# Reading an Interface Through Its Mutations: A Binder for an AsnC/Lrp Ligand Binding Domain

The target is a transcription regulator AsnC/Lrp ligand binding domain-containing protein, known from a marine sediment metagenome. The binder is a 70-residue miniprotein.

Target sequence: MIGFILINAVPEYEHEIYIELLKISGVIEVHSLVGEYALIAKVEFQDVTELGEIILNKIKTMKGVLCTKTLLWAVRSEK
Starting binder sequence: MSREEFERRLGEAAYNEVRERRLGYDEVDEAVERQYRRERRRAGGRFRLTDEQLSEIAFRLAILLSRQQQ

Every structure and outcome here is computed by a prediction model; none has been tested at the bench.

The site on the target mixes greasy and charged surface. Its strands offer Met1, Ile2, Phe4, Leu6 and Ile40, with the charged Glu29, Lys42 and Lys69 among them. A loop from Leu33 to Tyr37 borders one part, and a helix adds Trp73 and Arg76. The binder meets this surface with a loop around Tyr25 and Asp26, with helix 2, and above all with helix 3.

Each design below changes the parent sequence, meaning the best-scoring sequence so far. Try to guess each outcome before reading the result.

## D26Y

Asp26 sits in the binder's loop, where it touches the target's Lys69 and forms a salt bridge, a pairing of opposite charges. What happens when an aromatic ring replaces that negative charge?

Result: The design scores about level with the parent sequence, which stays unchanged. Tyr26 leaves Lys69 and rests against the target's Tyr37 instead. Possibly the new aromatic contact offsets the lost charge pair.

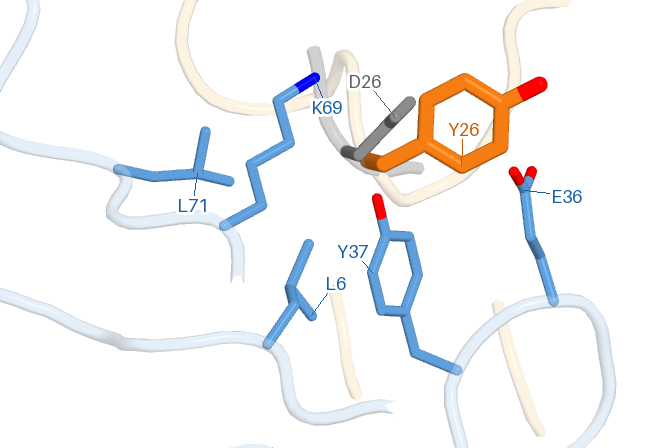
Close-up of D26Y, with the old side chain in gray, the new one in orange and target residues Leu6, Glu36, Tyr37, Lys69 and Leu71 in blue. In every panel, a dashed line is a polar contact in that particular model; the text goes by what most predictions agree on, which may be fewer bonds.

## E56Q and R60A

On helix 3, Glu56 pairs with the target's Lys42 but also lies near Glu29, a like charge. Arg60 forms a salt bridge with that same Glu29. Can the binder do without both charges?

Result: This design is predicted to diminish binding, and neither mutation is kept. The model places neither new side chain with confidence. Losing two charge pairs is a likely reason, though the mutations are not tested separately.

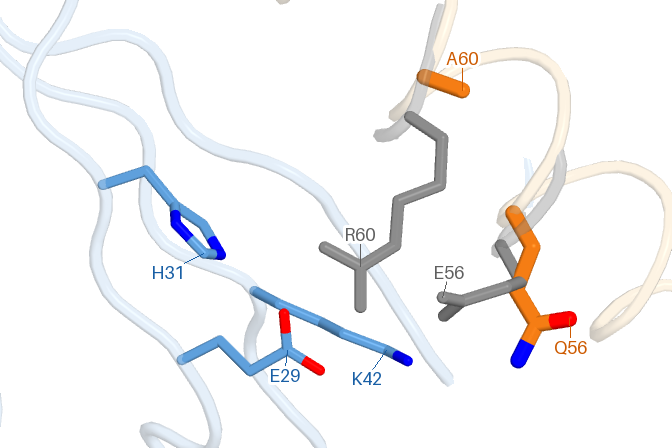
Close-up of E56Q and R60A beside target residues Glu29, His31 and Lys42.

## S55L

Ser55, on helix 3, is small and polar, yet it touches two greasy target residues, Ile2 and Phe4. Would a larger, greasy side chain suit the spot?

Result: The mutation is predicted to boost binding, and S55L joins the parent sequence. Leu55 lies against Phe4 and Trp73. Some neighbors lose contacts, including the hydrogen bond from Tyr25 to the backbone of the target's Tyr37. The gain probably reflects a better match between greasy surfaces.

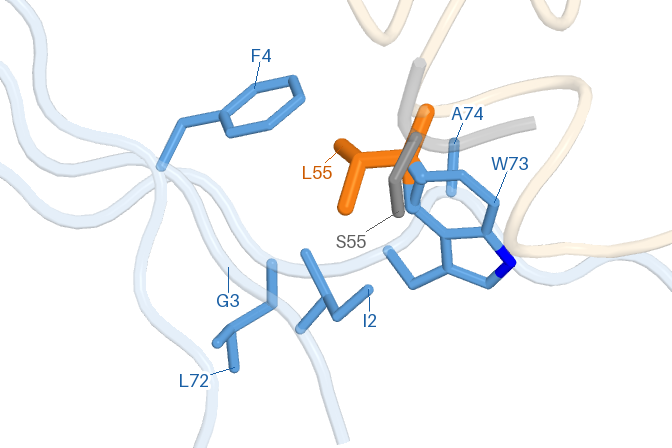
Close-up of S55L with target residues Ile2, Gly3, Phe4, Leu72, Trp73 and Ala74.

## Y25M and L54Y

Tyr25, in the loop, now nestles among the target's Leu6, Leu33, Val34 and Tyr37, and its side chain hydrogen-bonds to the backbone of Val34. Leu54, on helix 3, only grazes Trp73. What if the first becomes a flexible, greasy chain and the second an aromatic one?

Result: The design scores far below the parent sequence, which stands. Neither new side chain settles into a trustworthy position. Methionine cannot replace the hydrogen bond of tyrosine's side chain, which may contribute, but L54Y could share the blame.

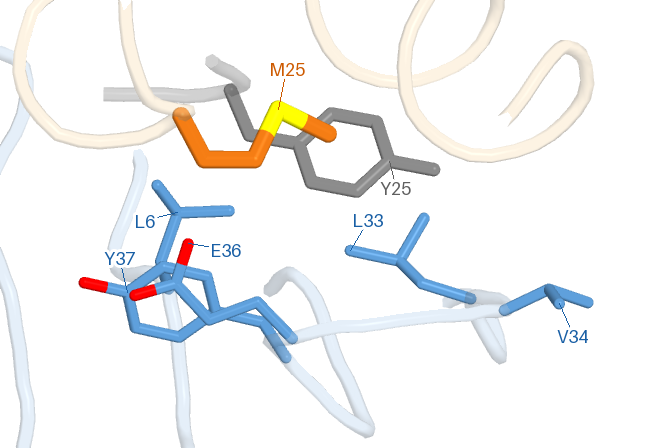
Close-up of Y25M with target residues Leu6, Leu33, Val34, Glu36 and Tyr37.

## F59M

Phe59, on helix 3, touches five target residues: Phe4, Glu29, His31, Ile40 and Lys42. Can methionine, also greasy but not aromatic, hold this central position?

Result: The mutation is predicted to diminish binding, so Phe59 remains. The model gives Met59 no reliable placement. The likely loss is the flat aromatic ring.

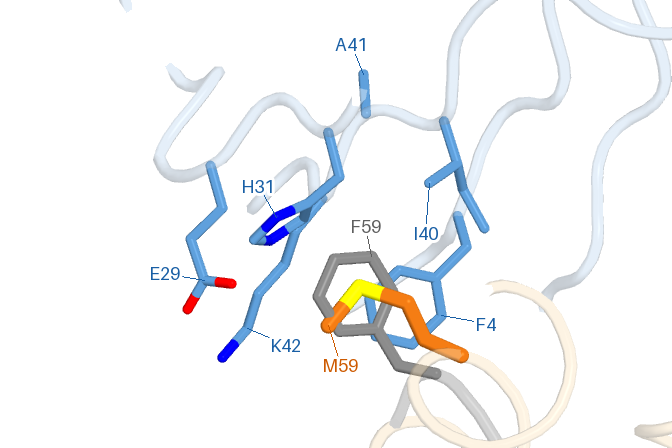
Close-up of F59M with target residues Phe4, Glu29, His31, Ile40, Ala41 and Lys42.

## D29E and A62G

Asp29, on helix 2, lightly meets the target's Leu71 and Leu72. Ala62, on helix 3, does the same with Leu33 and Ile40. What follows from lengthening one side chain and removing the other?

Result: Predicted binding falls sharply, and both mutations are dropped. Neither replacement is confidently positioned. Glycine takes away a small greasy contact and tends to loosen helices, a plausible cause, but the pair cannot be untangled here.

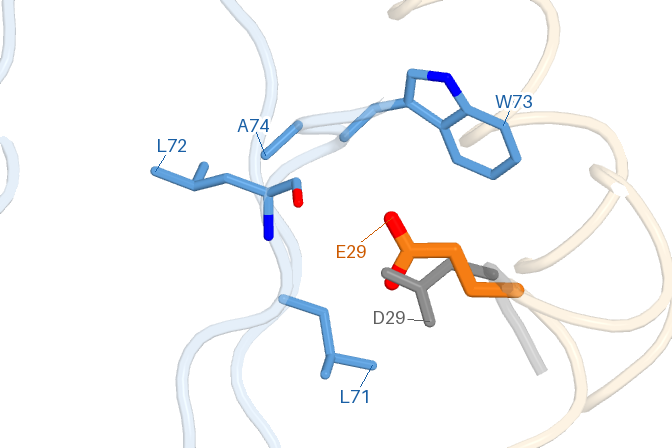
Close-up of D29E with target residues Leu71, Leu72, Trp73 and Ala74.

## T50V

Thr50 lies in the loop before helix 3 and just reaches the target's Trp73. Does swapping its hydroxyl for a methyl group matter?

Result: Hardly at all: the design scores about the same as the parent sequence, which is retained. Val50 has no lasting contact with the target, although Asp29 now touches Trp73. A position this marginal probably has little influence.

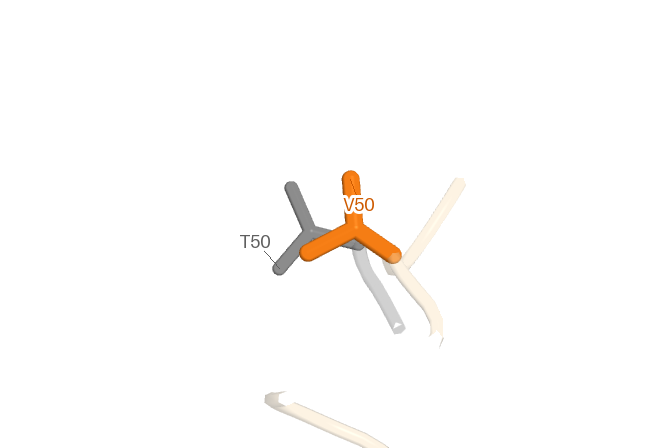
Close-up of T50V, where no target residue is close enough to be drawn.

## F59I

Phe59 returns, still touching Phe4, Glu29, His31, Ile40 and Lys42 on the target. Could a compact, branched greasy side chain serve in its place?

Result: The design scores far below the parent sequence, and Phe59 stays. Ile59 has no dependable placement. Like methionine, isoleucine is greasy without being aromatic, so the ring itself again seems to be what is missed.

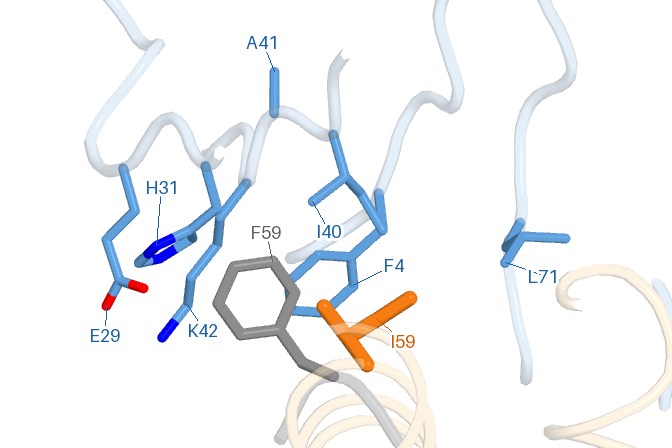
Close-up of F59I with target residues Phe4, Glu29, His31, Ile40, Ala41, Lys42 and Leu71.

## A62V

Ala62 makes only slight contact with the target's Leu33 and Ile40. What does a modest increase in greasy bulk do?

Result: A62V is predicted to boost binding and enters the parent sequence alongside S55L. Val62 makes firmer contact with the same two residues, while Tyr25 loses its touch on Val34. The added greasy surface is the likely benefit.

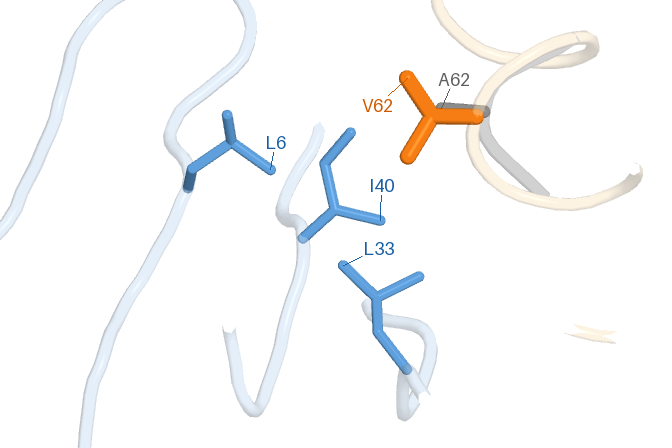
Close-up of A62V with target residues Leu6, Leu33 and Ile40.

## E52D and L55T

Glu52, on helix 3, touches the target's Ile2, and the Leu55 gained earlier touches Phe4 and Trp73. Now the acid becomes shorter and the leucine becomes a smaller, partly polar threonine. Does the interface suffer?

Result: It scores above the parent sequence, and both mutations are carried forward. Asp52 contacts Met1 and Ile2, and its side chain hydrogen-bonds to the backbone of Ile2. Thr55 gives up Trp73 but touches Ile2, Gly3 and Phe4. The new hydrogen bond may help; the separate contributions remain unknown.

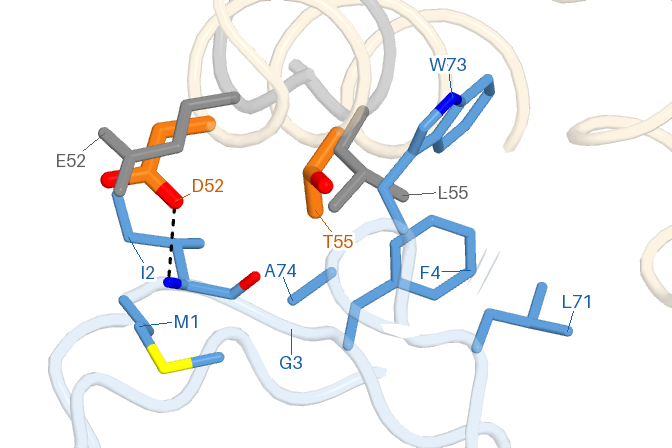
Close-up of L55T and E52D with target residues Met1, Ile2, Gly3, Phe4, Leu71, Trp73 and Ala74.

## E30D and S66R

Glu30, on helix 2, barely reaches the target's Arg76. Ser66, near the end of helix 3, rests on Leu33 and hydrogen-bonds to the backbone of Val34. Can a shorter acid and a long, charged side chain improve on them?

Result: The design is predicted to diminish binding, and the parent sequence holds. Asp30 does form a salt bridge with Arg76, and Arg66 hydrogen-bonds to the backbone of Ser32 while still touching Leu33. However, Tyr25 loses its contacts with Glu36. Arginine's bulk may be awkward at position 66, though two mutations changed together.

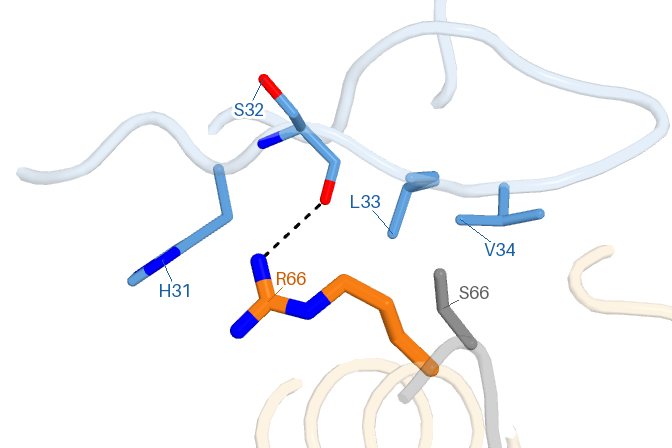
Close-up of S66R with target residues His31, Ser32, Leu33 and Val34.

## E33H and R60Y

Glu33, on helix 2, lies against the target's Trp73 and pairs with Arg76. Arg60 pairs with Glu29, despite having Lys42, a like charge, nearby. Can aromatic side chains that form hydrogen bonds take over?

Result: Predicted binding drops by a large margin, and neither mutation is kept. His33 touches and hydrogen-bonds to Trp73; Tyr60 hydrogen-bonds to Glu29 and Lys42. Both original salt bridges are gone, which may outweigh these gains, but the design does not show which mutation costs more.

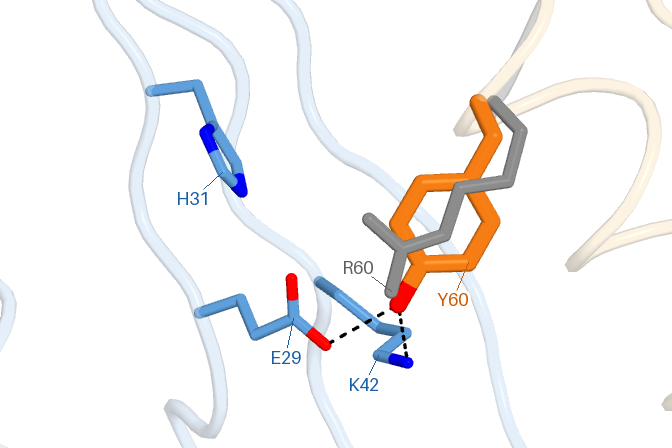
Close-up of R60Y with target residues Glu29, His31 and Lys42.

## E56D

Glu56 still pairs with the target's Lys42 and still sits near the like-charged Glu29. Does shortening the side chain while keeping its charge change anything?

Result: The score is practically unchanged, so the parent sequence keeps Glu56. Asp56 preserves the salt bridge with Lys42, which probably explains the tie.

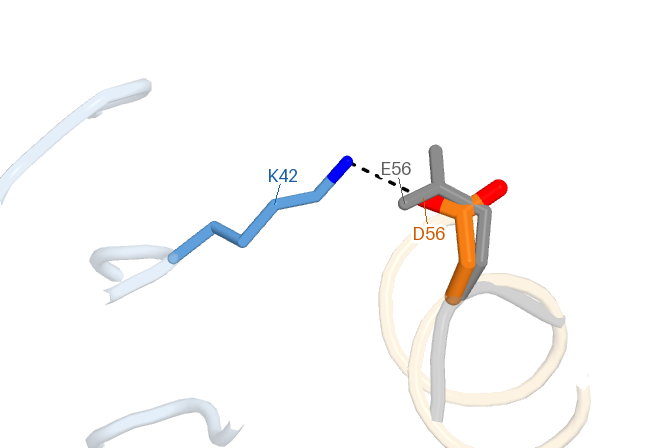
Close-up of E56D with target residue Lys42.

## R37K

Arg37, on helix 2, brushes the target's Ser77, Glu78 and Lys79, at the edge of the interface. Is one positive side chain as good as another here?

Result: The two sequences score about equally, and Arg37 stays. Lys37 makes no stable contact with the target. The contact it replaces was slight, so little was probably at stake.

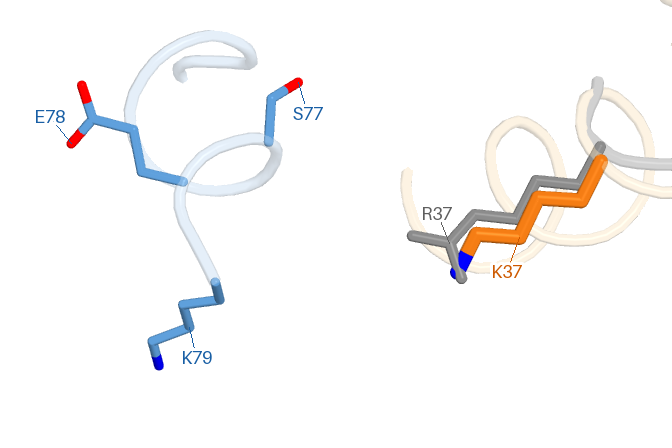
Close-up of R37K with target residues Ser77, Glu78 and Lys79.

## D52Y

Asp52 touches the target's Met1 and Ile2 and hydrogen-bonds to the backbone of Ile2. Would a large aromatic side chain make more of this greasy corner?

Result: The mutation is predicted to diminish binding, and Asp52 remains. Tyr52 keeps contact with Ile2 but loses both Met1 and the hydrogen bond. That lost bond is a reasonable suspect.

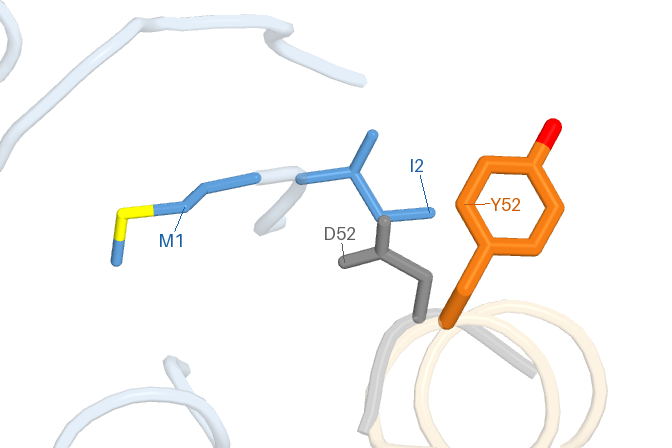
Close-up of D52Y with target residues Met1 and Ile2.

## S66Y

Ser66 touches Leu33 and hydrogen-bonds to the backbone of Val34 on the target. Could a broad aromatic ring cover more of this loop?

Result: It covers more, yet the design scores far below the parent sequence, and Ser66 is kept. Tyr66 touches Ser32, Leu33 and Val34 but loses the hydrogen bond, and Tyr25 again loses Glu36. As with arginine, the side chain may simply be too large here.

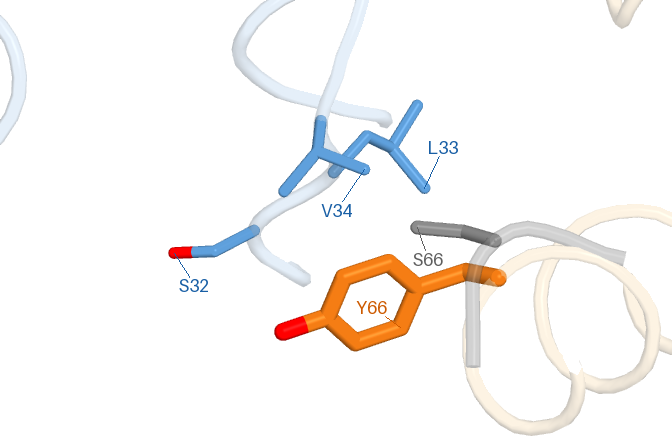
Close-up of S66Y with target residues Ser32, Leu33 and Val34.

## V18A and Q68A

Val18, on helix 1, and Gln68, at the end of helix 3, have no steady contact with the target. Can trimming both to alanine matter?

Result: Yes, the design is predicted to boost binding, and both mutations are carried forward. Neither alanine touches the target; the only listed gain is a contact between Asp26 and Lys69. The contacts do not explain the improvement.

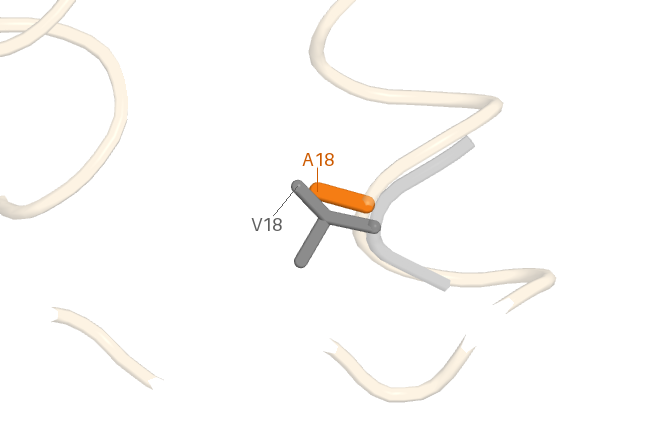
Close-up of V18A, where no target residue is close enough to be drawn.

## The best design

This last parent sequence is the overall best, and it scores far above the starting binder. It carries V18A, E52D, S55T (reached by way of leucine), A62V and Q68A.

Final binder sequence: MSREEFERRLGEAAYNEARERRLGYDEVDEAVERQYRRERRRAGGRFRLTDDQLTEIAFRLVILLSRAQQ

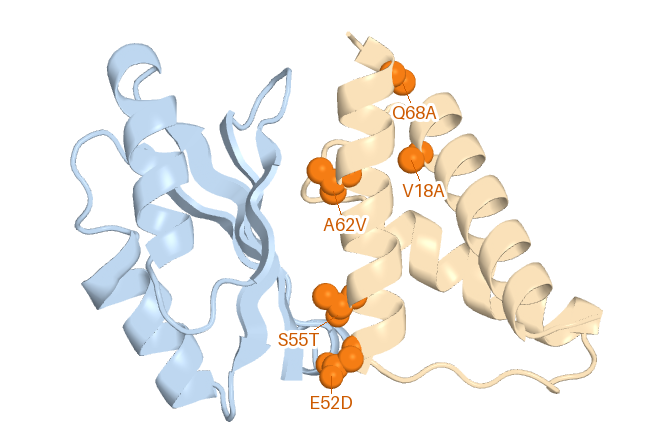
The whole final complex, with the target in pale blue, the binder in pale orange and side chains that differ from the start as orange spheres.

## What this target wants from a binder

The predictions favor an aromatic anchor at position 59, set among Phe4, His31 and Ile40: both non-aromatic replacements score lower. Beside it, position 62 favors modest greasy bulk, as in valine, facing Leu33 and Ile40.

Position 52 favors a short acid that can hydrogen-bond to the backbone of Ile2. Position 55 accepts either leucine or threonine near Phe4, though threonine was tried only together with E52D. Position 66 favors a small polar serine against the Leu33 and Val34 loop; the larger arginine and tyrosine both fare worse, arginine with a second mutation present.

Charge should match charge. An acid at 56 suits Lys42, a positive side chain at 60 suits Glu29, and an acid at 33 suits Arg76. The evidence for 60 and 33 comes only from paired mutations. Tyr25 also looks worth keeping in the loop, with the same caution.

The main things to avoid are losing the ring at 59, crowding position 66 and giving up charge pairs for neutral side chains. More contacts do not guarantee a better score, and changes away from the interface can matter for reasons the contacts do not show.